The binder covers a stretch of helix on a DinB-like domain-containing protein from Bacteroidota, together with a neighbouring tyrosine-rich strand region and nearby loops. It is a minibinder of 67 residues, folded into three helices. All structures and binding changes here are computed, not measured in the lab.

Target sequence: MQLLKTTRTNFLNLLNEFSLEQINQIPEGFSNNLIWNFGHLVVTQQLLCYKLSGNKIYISDEILNKYRKGTKPEADATLEEVEELKKLAFDLIDKFEKDYTENKSMFDSYSEYPTSYNYTLKSIEDAIIFNNTHEGVHYGYALALRKAIK

Starting binder: QSPEEELQELLMELEVIAAELAAQAETAEEFFELMVKYVLENQKAGLTEEQVEAMIREMLGDDFFEQ

Co-folded model of the target and the binder:
């Protein structure tokens, strides 16, 4: 939980180093941009932790379908959209920490998620580990993107 | 320690090391290759090179590689 908040804080600080145009830039050698990777973190945490445990997700279908696995930037994210994602990023961590701490049983019916490398997520605890790695890897990828942004 | 436990430890380690590997990469493909190399050299879970590539692709999303 604490590491997840640290990663998102570092990513937020990275976004704040750049203009709206720069965070929408897809540099040569890359297939997406800073804002896509940030939105992807928000969406994926909701899918891994809430959807796969049989719960409602707390993001709109519009955000989900723009940033989920298999998508890429098509229309630039607007300032309003970016500010919404920044707010969601921390509100939804706070919500997950509260739900996991105070109502952990809501996650007991975890749908098994087989990965492509013969490992299956079987519990909310497995999902937390996978998601922490996923967010750290995407933050690392964003650090490589940063070096290429003009 | 079981293969699943070895894999979980590897996943937690990747979270930390990804930023360091990013410093050495100038493209998405280079970042991918550095991540794969690190995992192959450090994993004790018995993964093949193909499984390691699949793991990193799953983490990054398949389409980052196609541009």
């Amino acid at each position: 939980m604490q590491l997840l908040k640290t990663t998102r804080t570092n990513f937020l600080n990275l976004l704040n180093e750049f203009s709206l145009e720069q965070i929408n830039q897809i540099p040569e050698g890359f297939s997406n941009n800073l804002i896509w990777n940030f939105g992807h973190l928000v969406v994926t945490q909701q899918l891994l932790c809430y959807k796969l445990s049989g719960n409602k997700i707390y993001i709109s279908d519009e955000i989900l379908n723009k940033y989920r696995k298999g998508t890429k930037p098509e229309a630039d994210a607007t300032l309003e959209e970016v500010e919404e994602l920044k707010k969601l990023a921390f509100d939804l961590i706070d919500k997950f920490e509260k739900d996991y701490t105070e109502n952990k049983s809501m996650f007991d019916s975890y749908s098994e998620y087989p990965t492509s490398y013969n490992y299956t997520l079987k519990s909310i605890e497995d999902a937390i580990i996978f998601n922490n790695t996923h967010e750290g890897v995407h933050y690392g990828y964003a650090l490589a993107l940063r070096k290429a942004i003009k | 320690q079981s293969p699943e436990e070895e894999l979980q430890e590897l996943l937690m380690e990747l979270e930390v090391i990804a930023a360091e590997l990013a410093a050495q990469a100038e493209t998405a493909e280079e970042f991918f290759e550095l991540m794969v190399k690190y995992v192959l050299e450090n994993q004790k879970a018995g993964l093949t090179e193909e499984q390691v590539e699949a793991m990193i692709r799953e983490m990054l999303g398949d389409d980052f590689f196609e541009q």

Each variant is compared with the parent sequence, meaning the best binder so far, which is replaced only when a variant improves on it.

Is A19E/F31M/D63A an improvement over the parent sequence? No, it is predicted to be a large step backward. In the parent, Ala19 grazes the target's Gly140 and Leu143, Phe31 rests against its Gly140 and Tyr141, and the backbone of Asp63 hydrogen-bonds to its Ser31. The variant cannot be placed reliably, and no single substitution can be blamed.

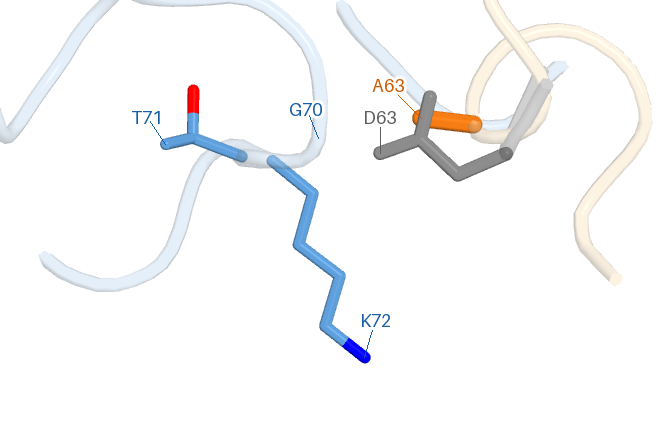
D63A near the target's Gly70, Thr71 and Lys72, with the old side chain gray, the new one orange and target residues blue. Dashes in these pictures mark polar contacts in a single prediction; some don't hold up in repeat predictions, and the text doesn't count them.

Weaker or stronger: the binder with A22V? Much weaker, by prediction. Ala22, in the first helix, sits against the target's Gly140, Leu143 and Ala144. With valine no convincing complex emerges, probably because a branched side chain needs more room than this close approach allows.

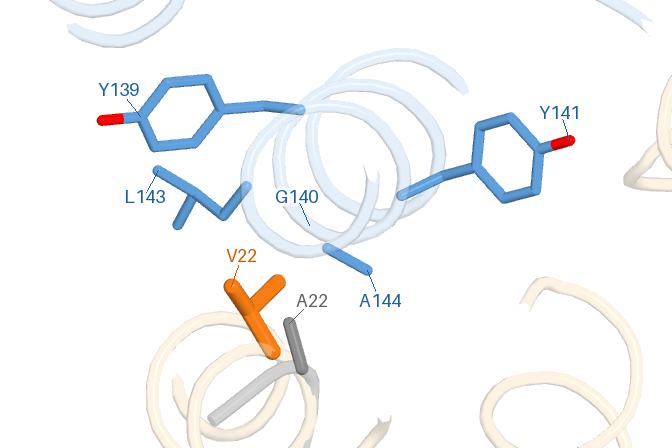
A22V, laid onto the parent's pose, with the target's Gly140, Leu143 and Ala144.

Would you expect L7D to help the binder engage the target? No, it should hinder engagement severely. Leu7, also in the first helix, lies against the target's Tyr117 and Tyr119. Aspartate leaves the binding mode uncertain; a short, charged side chain is presumably costly to shield from water beside those rings.

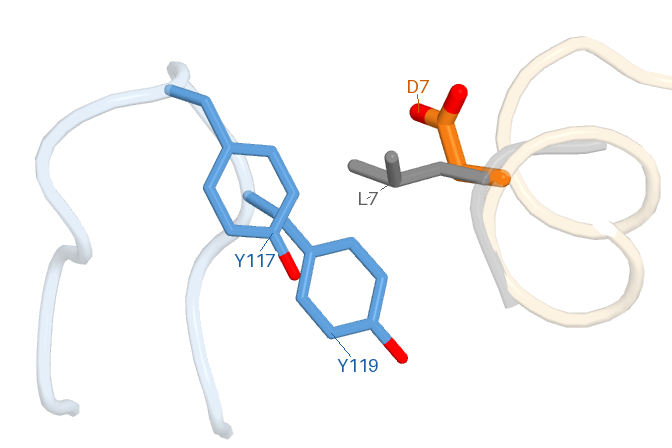
L7D with the target's Tyr117 and Tyr119.

If we swap in E4Y, does the binder hold on any differently? Yes, it is predicted to lose some hold. Glu4, early in the first helix, only brushes the target's Tyr119, whereas tyrosine leans on that ring and hydrogen-bonds to the target's Asp126. These added contacts leave the loss unexplained.

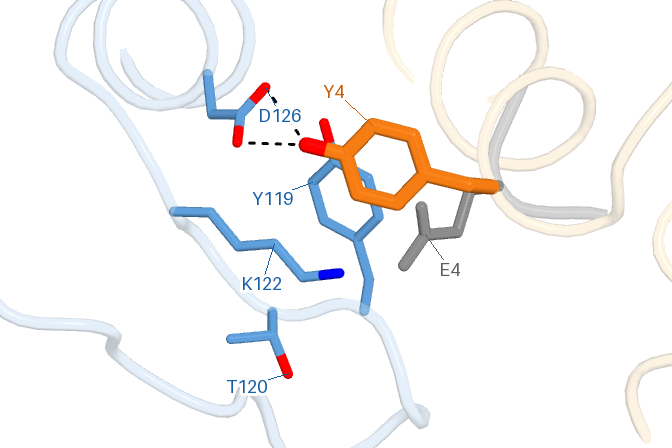
E4Y with the target's Tyr119 and Asp126.

How does L14E/F31I/D63E stack up against the parent sequence? Far behind it in predicted binding, with no dependable placement. The substitutions alter Leu14, which touches the target's Thr133, along with Phe31 and Asp63. Burying a charge or losing the aromatic ring could each hurt, but their effects cannot be separated.

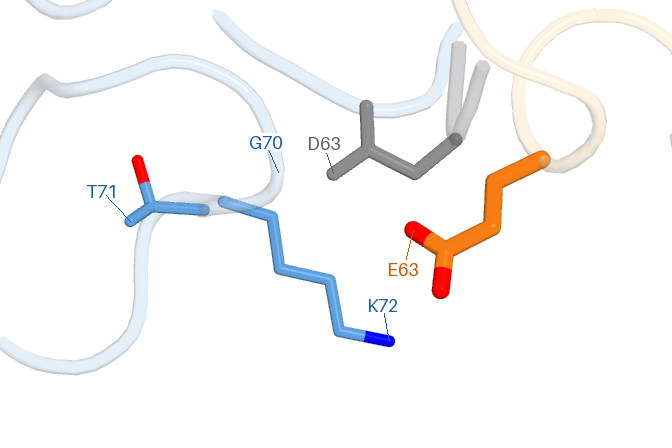
D63E near the target's Gly70, Thr71 and Lys72.

Does M59L improve on the parent sequence? Yes, it is a predicted improvement. Met59, in the third helix, nestles against the target's Phe130, Thr133 and His134. Leucine keeps these neighbours and adds Val137, while its backbone retains a hydrogen bond to His138 and loses the one to His134. The binder's Gln8 also reaches the target's Ile129, though Leu14 leaves Thr133. A branched, less flexible hydrophobe may fit this patch better, and M59L is carried forward.

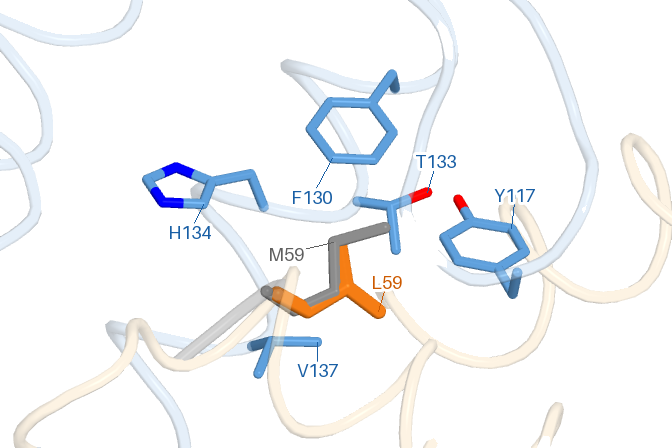
M59L with the target's Phe130, Thr133, His134 and Val137.

Is the binder with M55Q weaker or stronger? It is computed to be much weaker. Met55, in the third helix, lies against the target's Tyr117; glutamine instead hydrogen-bonds to that residue's backbone and to Thr115. Contacts along the first helix shift too, with Leu7 leaving the target's Tyr119 and Gln8 losing its bond to Asp126. The new polar bonds apparently cannot replace hydrophobic cover for the ring.

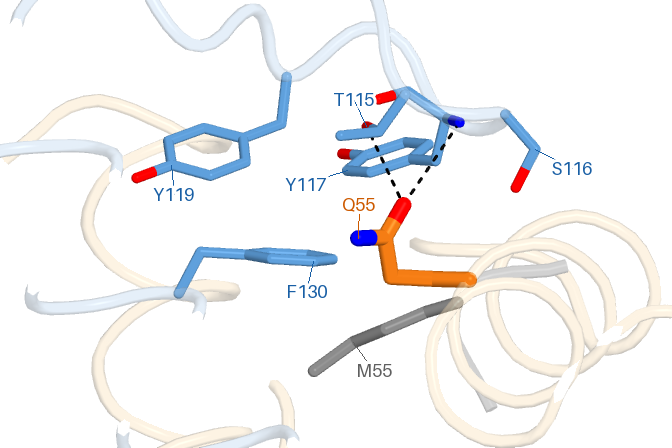
M55Q with the target's Thr115 and Tyr117.

Should L7F help the binder engage the target? No, it is expected to hinder engagement. Phenylalanine touches the target's Tyr117 and Tyr119 just as leucine does, so the contacts offer no explanation, though the larger, rigid ring may fit less comfortably.

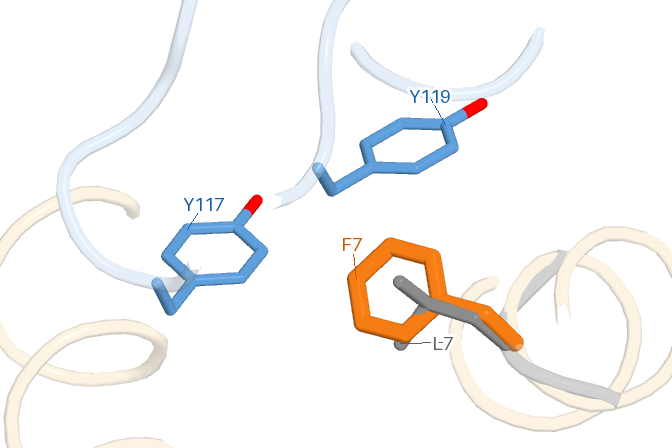
L7F with the target's Tyr117 and Tyr119.

Does swapping in A25M/E58R/E66N change the binder's hold? Yes, the predicted hold falls sharply, and no clear complex forms. In the parent, the backbone of Ala25 bonds to the target's Lys147, and Glu66 has no lasting contact. Glu58 hydrogen-bonds to the target's Tyr113 and Ser116, so a long, positive arginine there is a plausible culprit, but it is not tested alone.

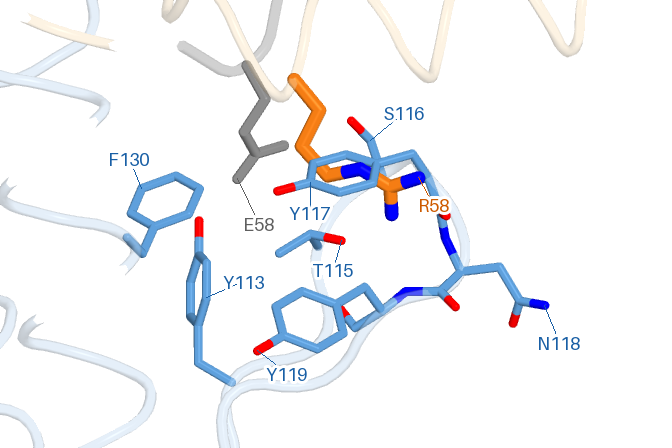
E58R, laid onto the parent's pose, with the target's Tyr113, Thr115 and Ser116.

Where does E4Y/T27Q/L59H stand against the parent sequence? Far behind, by prediction, with its position on the target unresolved. Thr27 normally touches the target's Gly29, and Leu59 its patch around Phe130. E4Y was unfavorable alone, and a polar histidine in that patch may add to the damage, but the shares are unknown.

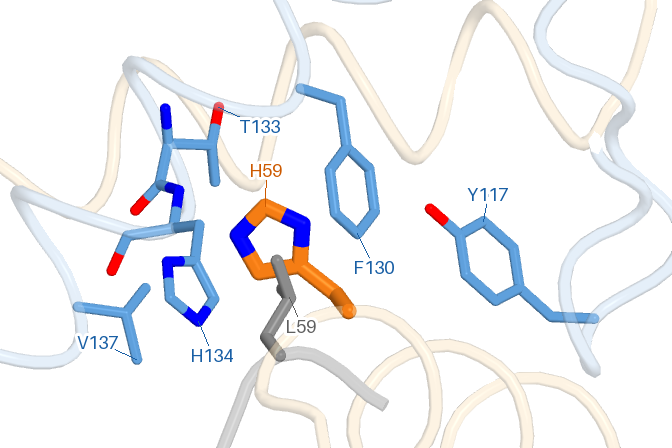
L59H, laid onto the parent's pose, with the target's Phe130, Thr133, His134 and Val137.

Is L60N an improvement? No, predicted binding takes a large step backward. Leu60, in the third helix, covers the target's Val137 and Tyr141. Asparagine gives up both, leaving a backbone hydrogen bond to His138, and the binder's Leu59 and Ala22 also lose contacts. This surface seems to need a nonpolar partner.

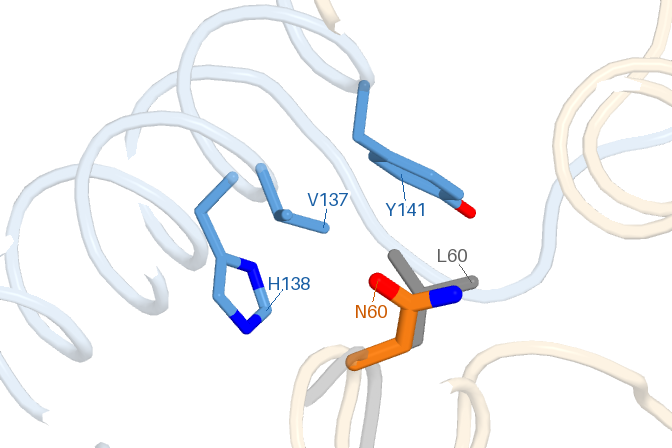
L60N with the target's Val137, His138 and Tyr141.

Weaker or stronger with A28V? Much weaker, as modelled. Ala28, in the second helix, touches the target's Phe30 and Tyr141 and shares a backbone hydrogen bond with its Gly29. Valine keeps the aromatic contacts but loses the bond, suggesting that its bulk holds the backbones apart.

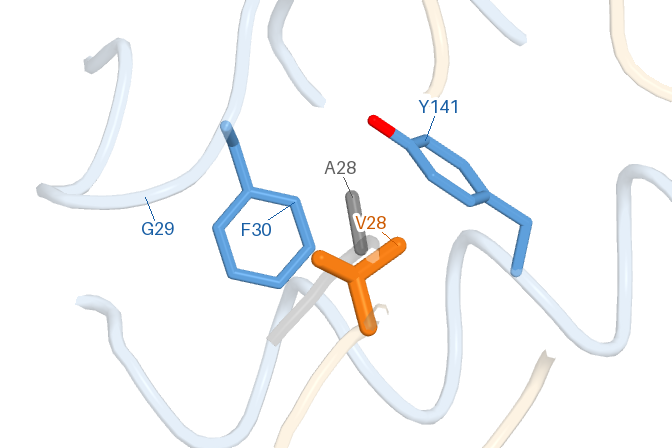
A28V with the target's Gly29, Phe30 and Tyr141.

Would you expect A23E to help engagement? Yes, it should help. At this position, late in the first helix, alanine and glutamate both bond through their backbone to the target's Lys147. No new contact explains the gain, although a negative charge may suit the nearby lysine. A23E joins the parent sequence.

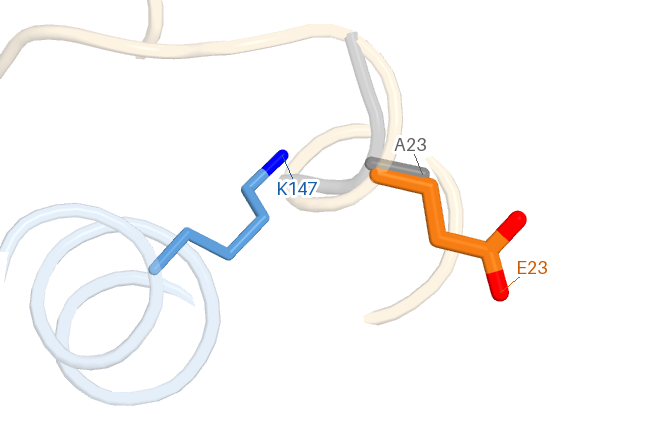
A23E with the target's Lys147.

With E15L/A22K/F64A swapped in, does the binder hold on differently? Yes, it is predicted to lose much of its hold and has no trustworthy pose. In the parent, Glu15 lies against the target's Leu3, Asn132 and Thr133, and the backbone of Phe64 bonds to its Ser31. Lysine at the cramped position 22 would echo the valine result, though any of the substitutions could contribute.

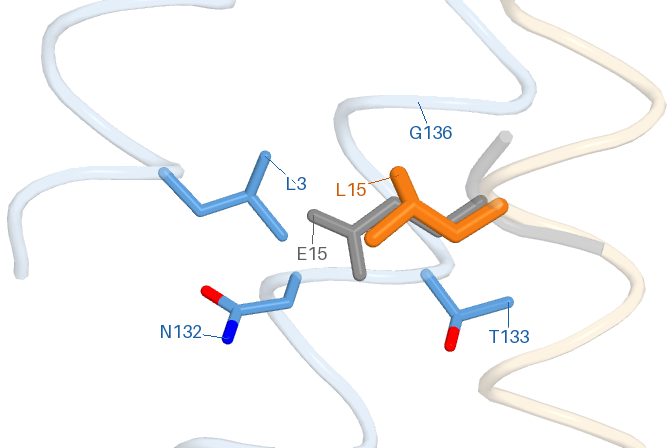
E15L with the target's Leu3, Asn132 and Thr133.

How does L7Q stack up against the parent sequence? Roughly level in predicted binding, so Leu7 stays. Glutamine keeps the target's Tyr119 but leaves Tyr117, while the binder's Gln8 and Leu11 gain contact with Tyr119, perhaps compensating. Given the aspartate and phenylalanine results, this position seems to accept a neutral, medium-sized side chain, even a polar one.

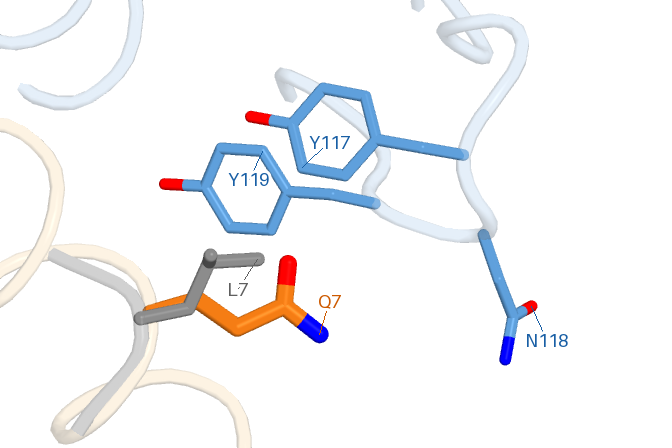
L7Q with the target's Tyr117 and Tyr119.

Is E29K an improvement over the parent sequence? No, it is predicted to be on par and is not kept. Neither glutamate nor lysine at this second-helix position makes steady contact with the target, which probably explains why reversing the charge matters so little.

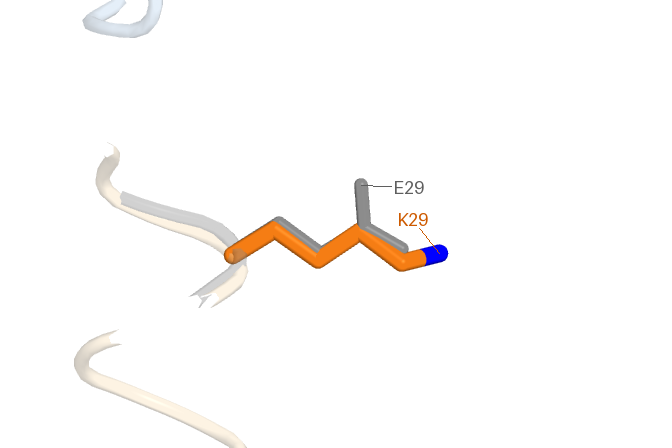
E29K, with no target residue close enough to be drawn.

Weaker or stronger: the binder with E13Q/A22G/V52I? Stronger, by prediction. Positions 13 and 52 make no steady target contact before or after. Gly22 trades alanine's side-chain contacts for a backbone hydrogen bond with the target's Ala144, keeping the bond to Lys147. Nearby, the binder's Ala19 meets the target's Tyr139, and Glu23 gains Leu143 and a salt bridge to Arg146, while farther off Glu58 leaves Tyr117. Glycine may let the helices draw closer, but its effect is not isolated. All three substitutions are carried forward.

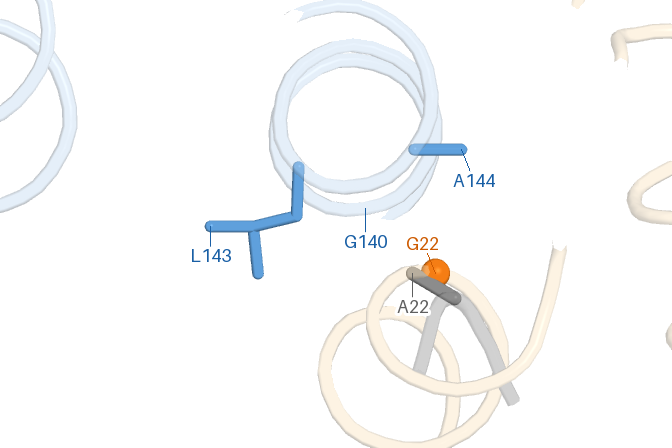
A22G with the target's Gly140, Leu143 and Ala144.

Would you expect L47A to help the binder engage the target? No, it should hinder engagement. Leu47, in a loop, only skims the target's Tyr117. Alanine makes fuller contact with that ring, yet the binder's Leu11 loses the target's Ile129. Perhaps leucine helps support the binder's own fold.

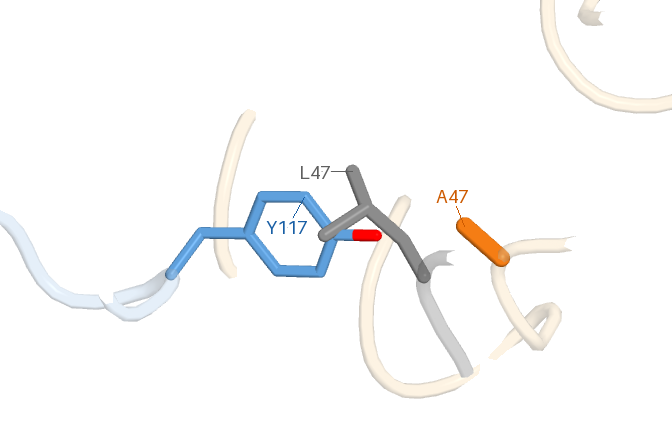
L47A with the target's Tyr117.

The best design overall carries E13Q/A22G/A23E/V52I/M59L. Its predicted binding is far better than the starting binder's, and its interface is modelled with confidence.

Final binder: QSPEEELQELLMQLEVIAAELGEQAETAEEFFELMVKYVLENQKAGLTEEQIEAMIRELLGDDFFEQ

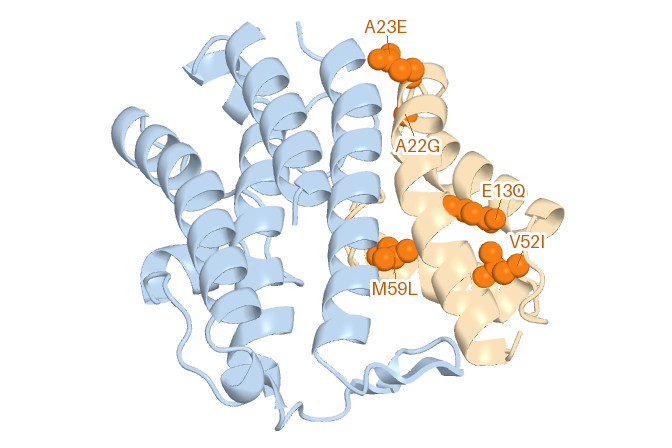
The final complex, with the target pale blue, the binder pale orange and side chains that differ from the start as orange spheres.

What, then, does this target want from a binder? The predictions favor nonpolar cover for its helix from Phe130 to Tyr141, with leucine at binder positions 59 and 60, accompanied by Leu11, Phe31 and Met35. Toward the target's Tyr117 and Tyr119, they favor methionine at 55 and a neutral, medium-sized residue at 7. The binder's Gln8 and Glu58 supply hydrogen bonds to the target's Asp126 and Ser116, though neither is tested alone.

Where the backbones approach closely, the predictions favor small residues: alanine at 28, and glycine or alanine at 22. Beside these, glutamate at 23 suits the target's Arg146 and Lys147. They disfavor valine at 22 or 28, polar amides at 55 or 60, aspartate or phenylalanine at 7, tyrosine at 4 and alanine at 47, even where the substitution adds a contact.